# Substitutions in a minibinder against shikimate kinase

The target is shikimate kinase from Paenibacillus.

Target sequence: MSDIILFRGRPGVGKTTISDQLSSQLHIPIIRKDDFYDVIAGYHDDHEQRNKVSYGILFRLLESNKKMNGSFILDFPFNQEEDMNRFSNWLKEHNYDLKSVLCICSNEKIWAERFNVRCINPKPNQLITDFLELKKYYVDLSIKPFEGELVVDTIDKLETIMNKITNYINRV

Starting minibinder: MDLDNYVVSILEVGDYAYVIFTFEDGSILVYVIEKEKLDKLPEIVDEVLEKAAESIKNGEISVEELENGFFLVIPVGVEEN

Predicted complex (target, then binder):
């Protein structure tokens, strides 16, 4: 049974550092929505079309991998409860074991600083580059942890966060 | 891995077709072509697969541009050296 380690969280919370560290430690490939999104952005002006392609590629990869027992780290939003429920069910049907990590940043000043740094040279995936606009958008989106999902706060020390994640993914 | 055995699926979005090659080792190759040029796919498949073979042998995730599009190679797993 292959493991899927999913990282979720709002832009700028600091999940890239954590997911990169885990990928390096476990020698597991990491697949990021934004890497697909930014490559295809020149072919589509529409966010929904770019998303459709990005997720379509992900599902084709996961379908092709189910025979090979490969594990993946994913950096994909799955922001809405319905989308996450459908993804979780799909993974179960395809013999994947889901370990999901929701990254938050409980210090708004640190979150704003991280977000603003990544927006200096914005890539196509960065549709919102103003922190107040970002907050307003994600108030309406209402990202909640799922049952069995690990929540980590990126204001904690990296070593502490990595220990929590390692213990969580090694759980039986 | 054996790039001669694959399944093709097509994901059409907007004016483009994303031609997705799925190989027996689980790796995936994505090639982008304008929908109106999709009938030319048989003429260019060998070139696309030849370049993908180089990337897959390296075991790396890569994006390579072609004159008539681009492809994204996602090899399954990471080999430790």
């Amino acid at each position: 049974m292959s493991d899927i380690i999913l990282f979720r969280g709002r832009p700028g919370v600091g999940k890239t550092t954590i997911s990169d560290q885990l990928s390096s430690q476990l020698h597991i490939p990491i697949i990021r929505k934004d890497d697909f999104y930014d490559v295809i952005a020149g072919y589509h002006d529409d966010h929904e079309q770019r998303n459709k392609v990005s997720y379509g590629i992900l599902f084709r990869l996961l379908e092709s991998n189910k025979k090979m027992n490969g594990s993946f780290i994913l950096d994909f939003p799955f922001n809405q409860e319905e989308d996450m429920n459908r993804f979780s069910n799909w993974l179960k049907e395809h013999n994947y074991d889901l370990k999901s990590v929701l990254c938050i940043c409980s210090n708004e000043k640190i979150w704003a600083e991280r977000f603003n740094v990544r927006c200096i040279n914005p890539k196509p995936n960065q549709l919102i580059t103003d922190f107040l606009e970002l907050k307003k958008y994600y108030v309406d989106l209402s990202i909640k942890p799922f049952e069995g999902e690990l929540v980590v706060d990126t204001i904690d020390k990296l070593e502490t966060i990595m220990n929590k994640i390692t213990n969580y993914i090694n759980r039986v | 891995m054996d790039l001669d055995n694959y399944v093709v699926s097509i994901l059409e979005v907007g004016d483009y077709a994303y031609v997705i090659f799925t190989f027996e080792d689980g790796s995936i190759l994505v090639y982008v072509i304008e929908k109106e040029k999709l009938d030319k796919l048989p003429e260019i498949v060998d070139e696309v697969l030849e370049k993908a073979a180089e990337s897959i042998k390296n075991g790396e995730i890569s994006v390579e541009e072609l004159e008539n599009g681009f492809f994204l190679v996602i090899p399954v797993g990471v080999e430790e050296n």

Every structure and every change in binding described here is computed, and none has been measured.

1. The starting design is the first template, the design on which a mutant is built and against which it is judged. This mutant has leucine in place of Ile10, proline in place of Val13, threonine in place of Val63 and methionine in place of Leu72. Val13 nestles among target His44, Gln49, Lys52 and Val53, Leu72 meets target Phe36, and Ile10 and Val63 only graze target Arg60 and Val39, respectively. The substitutions are predicted to hurt binding badly. No reliable complex emerges. Proline lacks a backbone NH and could disrupt the first strand, although any of the four may contribute.

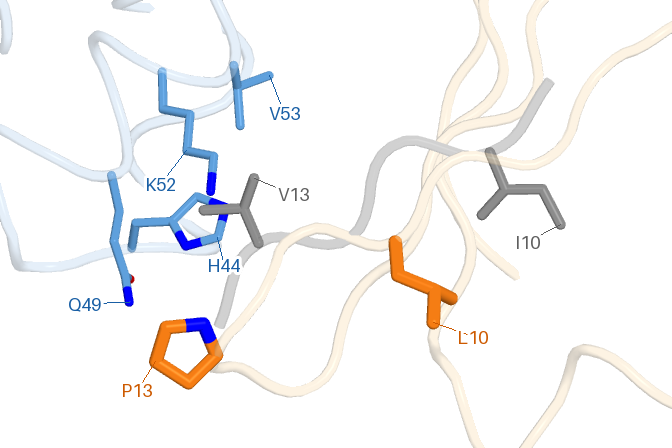
Proline for Val13 and leucine for Ile10, overlaid on the template's pose near target His44, Gln49, Lys52 and Val53, with old side chains gray, new ones orange and target residues blue. The close-ups each come from a single predicted structure, whose polar contacts are dashed; some don't hold up in repeat predictions, and the text doesn't count them.

2. Next come threonine in place of Gly14, valine in place of Tyr18 and tyrosine in place of Glu80. Tyr18 lies against target Ile40, His44 and Val53 and hydrogen-bonds to that histidine. Gly14 skims target Gln49, and Glu80 has no stable partner. Relative to the template, the predicted association is much weaker. The binder's placement becomes uncertain, perhaps because valine is too short to span the tyrosine's site, or because the loop needs glycine's flexibility.

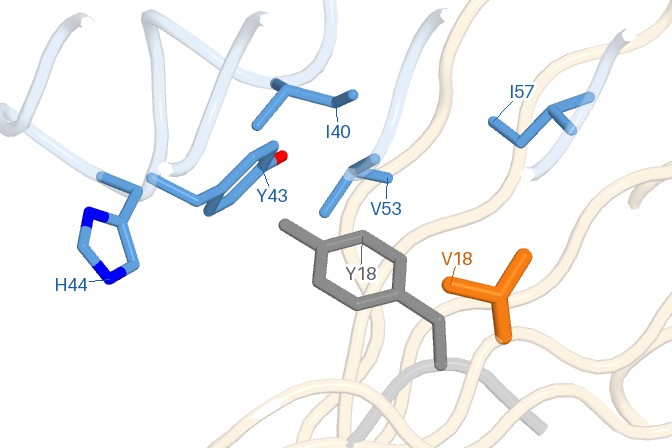
Valine for Tyr18, with target Ile40, Tyr43, His44, Val53 and Ile57.

3. This mutant carries only asparagine in place of Phe70, whose ring rests on target Val39 and Tyr43. With it, the binder is expected to bind less avidly. Asn70 forms a hydrogen bond to target Tyr43 but gives up the nonpolar packing. That bond, which competes with water, apparently does not make up for uncovering target Val39.

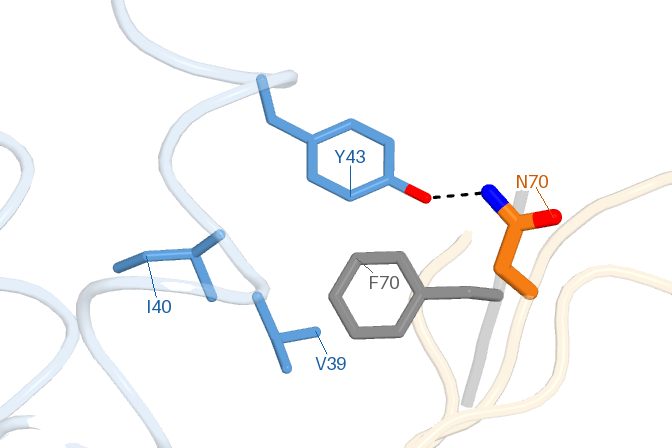
Asparagine for Phe70, with target Val39, Ile40 and Tyr43.

4. Consider asparagine in place of Asp25, alanine in place of Val32, tyrosine in place of Phe70 and serine in place of Glu80. Val32 and Phe70 both touch target Tyr43, and Phe70 also reaches target Val39. Asp25 brushes target Met68, while Glu80 is free. The set hurts modelled binding. Ala32 loses its hold, Tyr70 keeps only target Tyr43, and binder Val13 leaves target His44; Asn25 and Ser80 add little. Thinner hydrophobic packing is a plausible cause.

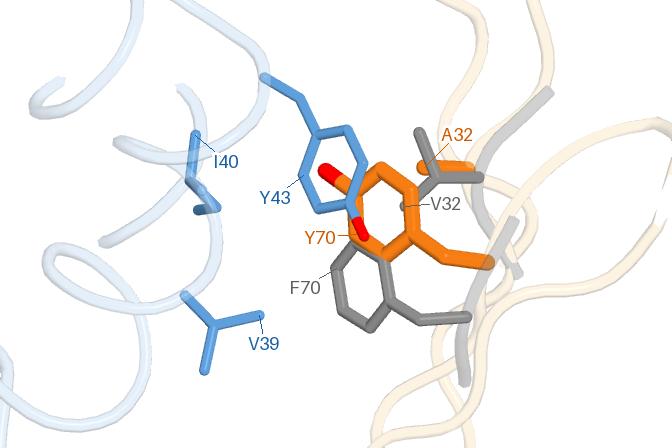
Tyrosine for Phe70 and alanine for Val32, with target Val39, Ile40 and Tyr43.

5. Here asparagine stands in place of Ile20, a second-strand residue that leans on target Arg60. Compared with the template, the computed association weakens sharply, and no dependable pose is found. Arginine has a hydrocarbon stem beneath its charged tip, which isoleucine probably suits better than a small amide does. Asparagine is also a poorer strand former.

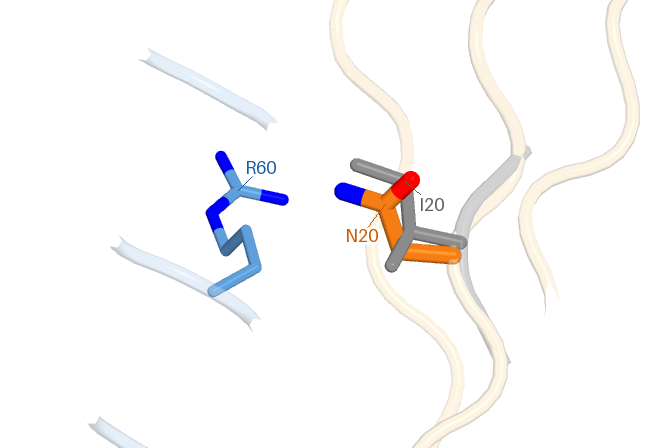
Asparagine for Ile20, overlaid on the template's pose beside target Arg60.

6. This mutant combines valine in place of Ser9, tryptophan in place of Tyr16, valine in place of Ile20 and isoleucine in place of Val78. Ser9 hydrogen-bonds to target Arg60, Ile20 lies against that arginine, Tyr16 meets target Tyr43, and Val78 grazes target His27. With these four, the model suggests less avid binding. It cannot place the binder with confidence. Removing a hydroxyl and shortening a side chain beside the same arginine may matter, as may the bulkier ring.

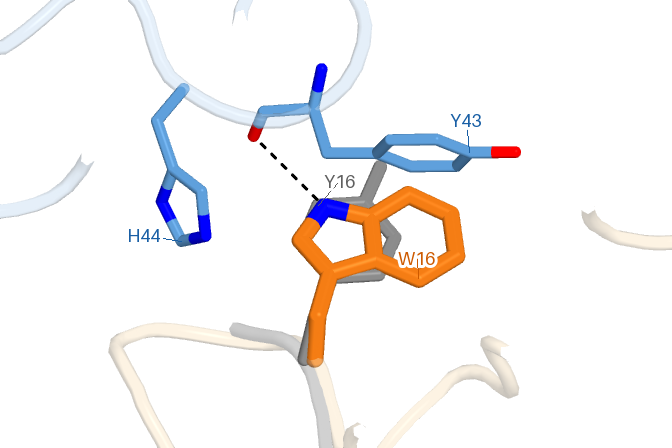
Tryptophan for Tyr16, with target Tyr43 and His44.

7. Now take histidine in place of Tyr18, leucine in place of Glu24 and tyrosine in place of Phe70. Tyr18 covers target Ile40, His44 and Val53, Phe70 covers target Val39 and Tyr43, and Glu24 skims target Met68. Predicted binding suffers greatly, leaving no trustworthy complex to inspect. Histidine is shorter and more polar than tyrosine and may fit this largely nonpolar patch poorly, though Tyr70 also appeared in the weaker mutant 4.

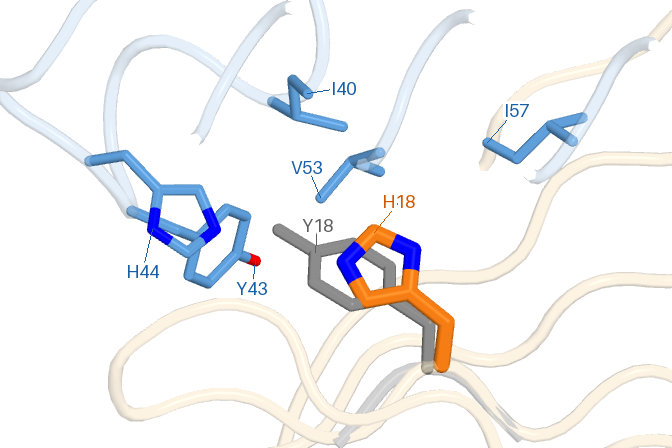
Histidine for Tyr18, overlaid on the template's pose near target Ile40, Tyr43, His44, Val53 and Ile57.

8. The single substitution here is lysine in place of Ile28, which sits in the third strand against target Leu61. Against the template, the modelled association is far weaker, with no well-defined docking. Lysine would bring a positive charge to a hydrophobic contact close to target Arg60, so the cost of shedding water and charge repulsion could both be involved.

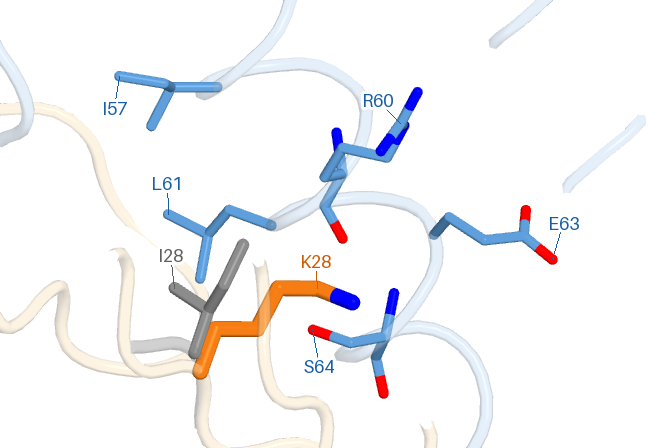
Lysine for Ile28, overlaid on the template's pose near target Ile57, Arg60, Leu61, Glu63 and Ser64.

9. This mutant has glutamate in place of both Gly14 and Tyr18, lysine in place of Ser27 and valine in place of Ile28. Gly14 lightly touches target Gln49, Tyr18 contacts target Ile40, His44 and Val53, Ile28 meets target Leu61, and Ser27 has no regular partner. The binder is predicted to hold the target far less avidly. Its position is again unresolved. A carboxylate among nonpolar side chains is a likely liability, but it is not tested alone.

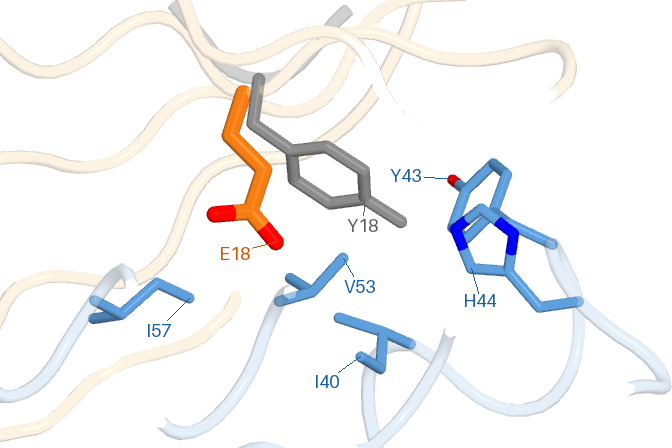
Glutamate for Tyr18, overlaid on the template's pose near target Ile40, Tyr43, His44, Val53 and Ile57.

10. Let's look at isoleucine in place of both Tyr18 and Val32, with lysine in place of both Phe70 and Val78. The old residues contact target Ile40, His44 and Val53 (Tyr18), Tyr43 (Val32), Val39 and Tyr43 (Phe70) and, faintly, His27 (Val78). The combination greatly helps predicted binding and becomes the template. The binder settles into a different position, with Ile18 on target Ile57 and Ile32 across target Val39, Ile40 and Tyr43. Lys70 lies along target Val39 and hydrogen-bonds to its backbone, while the backbone of Lys78 bonds to target Ser24. Binder Val7 gains target Lys67 and Met68, and Tyr16 bonds to target His44, although Val13 and Val30 lose contacts. The gain may come from this overall reseating, and no single substitution can claim it.

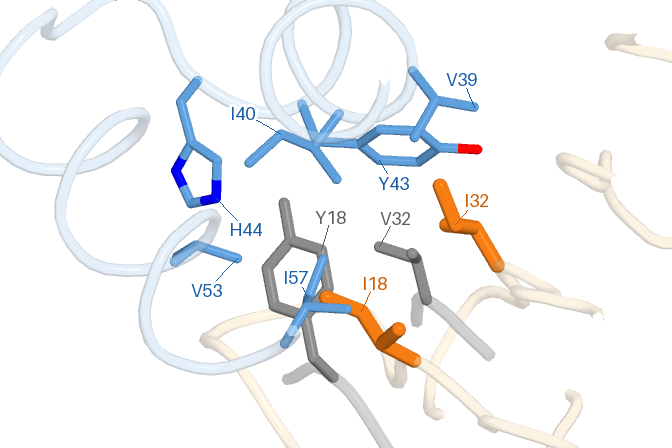
Isoleucine for Tyr18 and for Val32, with target Val39, Ile40, Tyr43, His44, Val53 and Ile57.

11. On the new template, threonine goes in place of Val7, a first-strand residue touching target Ser64, Lys67 and Met68. Relative to that template, the computed association is greatly weakened. Thr7 retains only target Met68. The two side chains have nearly the same shape, so the likely problem is a hydroxyl where a methyl group fitted snugly against nonpolar atoms.

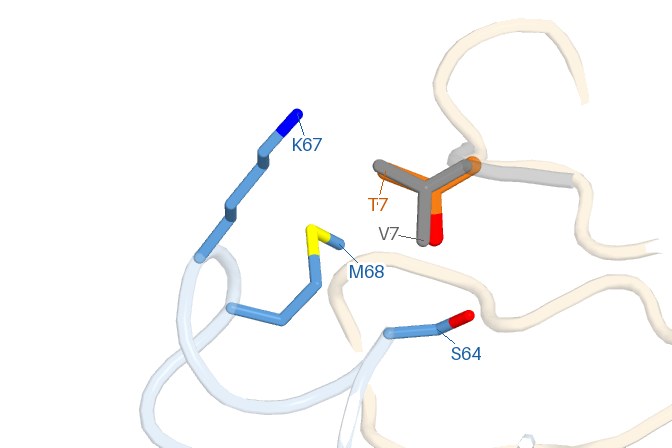
Threonine for Val7, with target Ser64, Lys67 and Met68.

12. This mutant introduces aspartate in place of Leu11, tryptophan in place of Tyr16, valine in place of Phe23 and lysine in place of Glu24. Leu11 lies over target Gly56 and Ile57, while Tyr16 meets target Tyr43 and hydrogen-bonds to target His44. The other two brush target Met68. With these substitutions, much less avid binding is expected. Asp11 trades its packing for a hydrogen bond to target His44, and Trp16 reaches target Val53 but loses the tyrosine's bond. Binder Val7 slips off target Lys67 and Met68, and the backbone of binder Ile10 releases target Arg60, suggesting that the first strand has loosened.

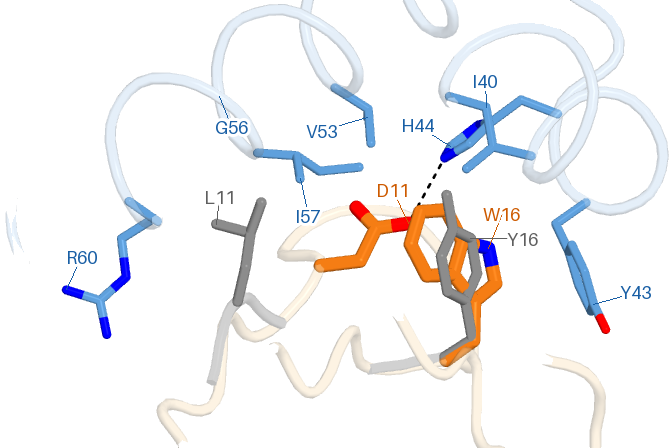
Tryptophan for Tyr16 and aspartate for Leu11, with target Ile40, Tyr43, His44, Val53, Gly56, Ile57 and Arg60.

13. Turn to histidine in place of Tyr16, valine in place of Ile61 and methionine in place of Glu79. Tyr16 engages target Tyr43 and His44. In the loops, Ile61 grazes target Ile30 and Asp35, and Glu79 grazes target His27. The trio hurts modelled binding severely, and no convincing complex forms. Histidine may lack the reach needed at position 16, but there are no reliable contacts to explain the result.

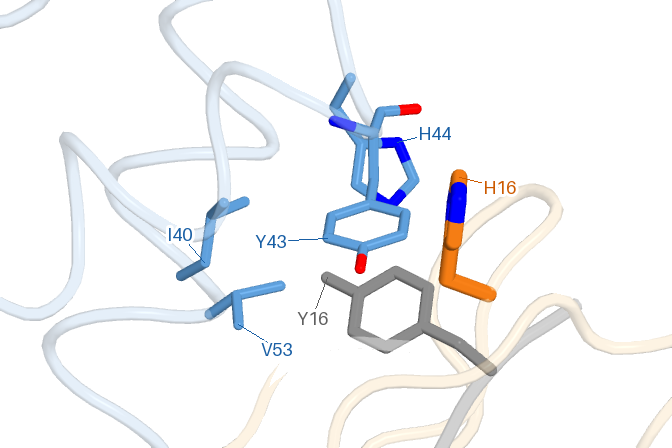
Histidine for Tyr16, with target Ile40, Tyr43, His44 and Val53.

14. Here lysine alone goes in place of Leu11, which covers target Gly56 and Ile57. Compared with the template, the predicted association drops steeply, and the binder finds no clear seat. Glycine leaves a flat spot on the target's helix that a leucine can cover. A charged group is probably ill suited to it, especially a positive one near target Arg60.

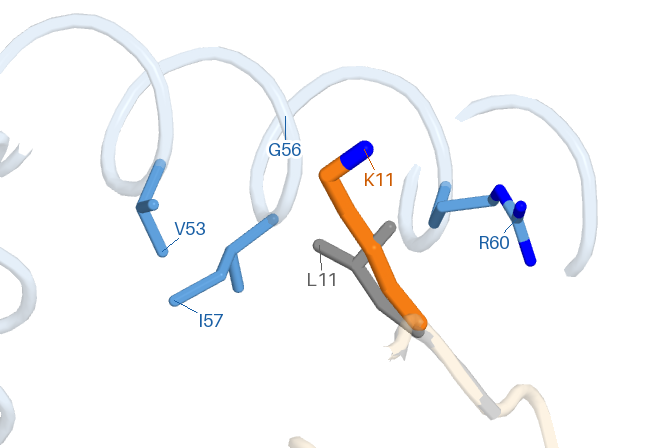
Lysine for Leu11, overlaid on the template's pose near target Val53, Gly56, Ile57 and Arg60.

15. This mutant has lysine in place of Glu80, a tail residue in glancing contact with target Gln21 and Ser24. With it, the model indicates more avid binding, and the mutant becomes the template. Lys80 itself has no lasting partner, but the backbone of binder Gly77 gains a hydrogen bond to target His27. The charge reversal may act indirectly, letting the tail lie more favorably.

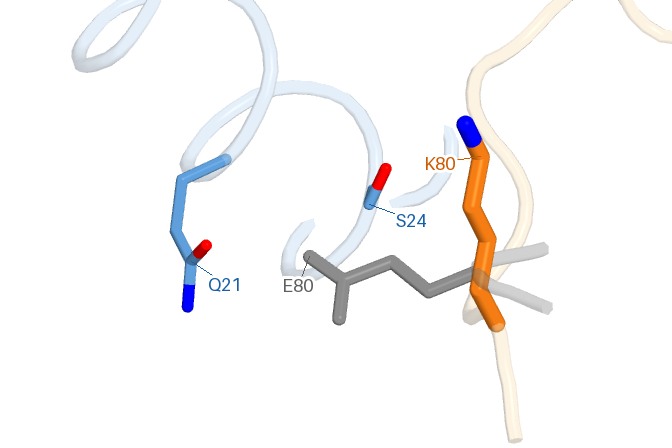
Lysine for Glu80, with target Gln21 and Ser24.

16. Consider three second-strand substitutions: arginine in place of Tyr16, tyrosine in place of Ile18 and glutamine in place of Thr22. Tyr16 contacts target Tyr43 and His44, Ile18 target Ile57, and Thr22 target Met68. Together they help computed binding and are carried forward as the template. Arg16 keeps target Tyr43, while the restored Tyr18 spans target Ile40, Val53 and Ile57 and takes over the hydrogen bond to target His44. Gln22 stretches across target Leu61, Asn65 and Met68, bonding to the asparagine. Binder Val30 regains target Ile57, though Ile32 leaves target Ile40 and Lys70 loses its hydrogen bond. Pairing broader packing with hydrogen bonds plausibly outweighs those losses.

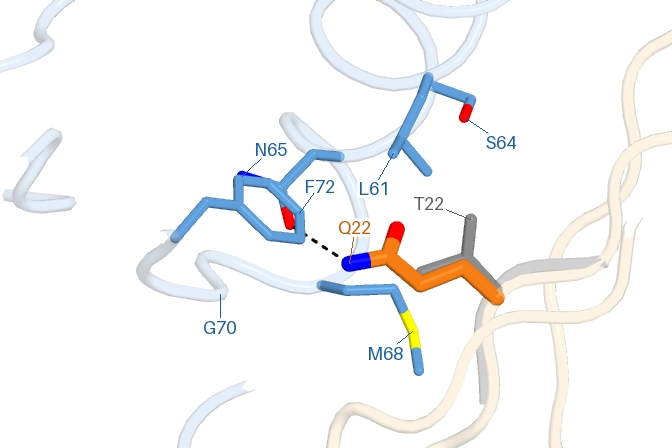
Glutamine for Thr22, with target Leu61, Ser64, Asn65, Met68, Gly70 and Phe72.

17. Next are glutamate in place of Asn5, isoleucine in place of Val7 and asparagine in place of Leu72. Asn5 makes no persistent contact, Val7 touches target Ser64, Lys67 and Met68, and Leu72 covers target Asp35, Phe36 and Val39. Relative to the template, the modelled association is far weaker. Glu5 stays free, Ile7 loses target Ser64, and Asn72 keeps only target Val39. Despite some new packing elsewhere, binder Gln22 loses its hydrogen bond and Tyr18 leaves target Ile57. Uncovering target Phe36 may be costly, and isoleucine may be too large for valine's niche.

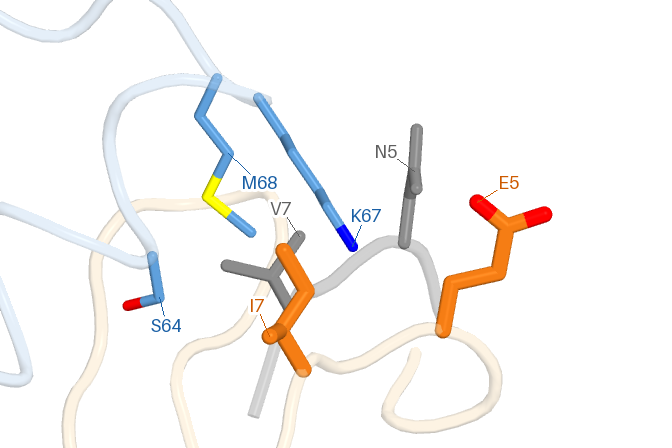
Isoleucine for Val7 and glutamate for Asn5, with target Ser64, Lys67 and Met68.

18. This mutant has aspartate in place of both Leu11 and Glu79, and lysine in place of Val63. Leu11 rests on target Gly56, Ile57 and Arg60, Val63 on target Val39, and Glu79 on target His27. With these three, the binder is expected to bind much less avidly. Asp11 forms a salt bridge with target Arg60, but Lys63 and Asp79 disengage. The binder moves, gaining contacts through Ser9 and Val13 while Val7 leaves target Lys67 and Met68 and Tyr18 leaves target Ile40. The new ion pair seems unable to compensate for the lost packing.

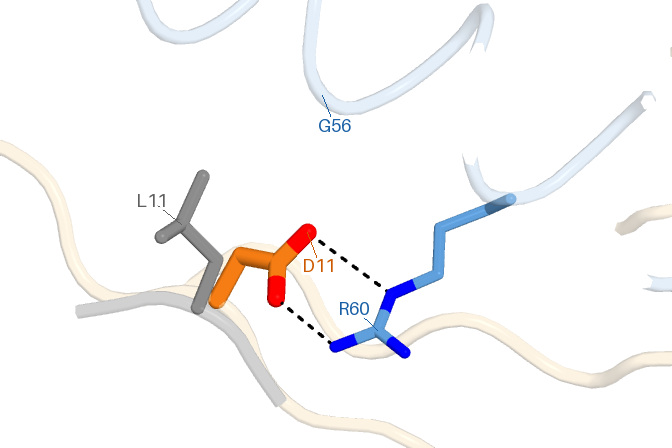
Aspartate for Leu11, with the template overlaid on the mutant's pose near target Gly56 and Arg60.

The best design overall is mutant 16, which has a confidently modelled interface and is predicted to bind far better than the starting design. It carries Arg16, Gln22, Ile32, Lys70, Lys78 and Lys80, with the original tyrosine back at position 18.

Final minibinder: MDLDNYVVSILEVGDRAYVIFQFEDGSILVYIIEKEKLDKLPEIVDEVLEKAAESIKNGEISVEELENGKFLVIPVGKEKN

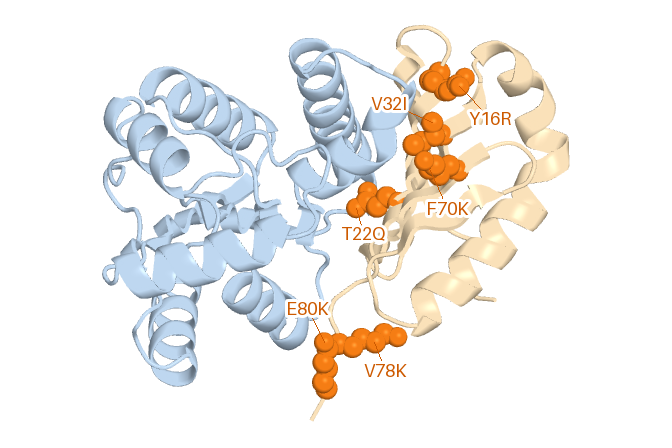
The whole final complex, with the target pale blue, the binder pale orange and side chains that differ from the start as orange spheres.

For this target, the predictions favor a largely hydrophobic sheet laid against its helices. Single substitutions give the clearest support for binder Val7 by target Ser64, Lys67 and Met68, Leu11 over target Gly56 and Ile57, Ile20 by target Arg60, and Ile28 on target Leu61. Evidence from combinations also favors Ile32 on target Val39 and Tyr43, Leu72 on target Phe36, and a sizable, mostly nonpolar side chain at binder position 18.

Polar residues fare best in the models when they also pack, as binder Tyr18 does while bonding to target His44, Gln22 while bonding to target Asn65, and Lys70 along target Val39. The binder's tail contributes backbone hydrogen bonds to target Ser24, His27 and Ile28, with lysine preferred over glutamate at position 80. The predictions argue against charged or small polar residues at the hydrophobic anchors, even when they offer a new hydrogen bond or salt bridge.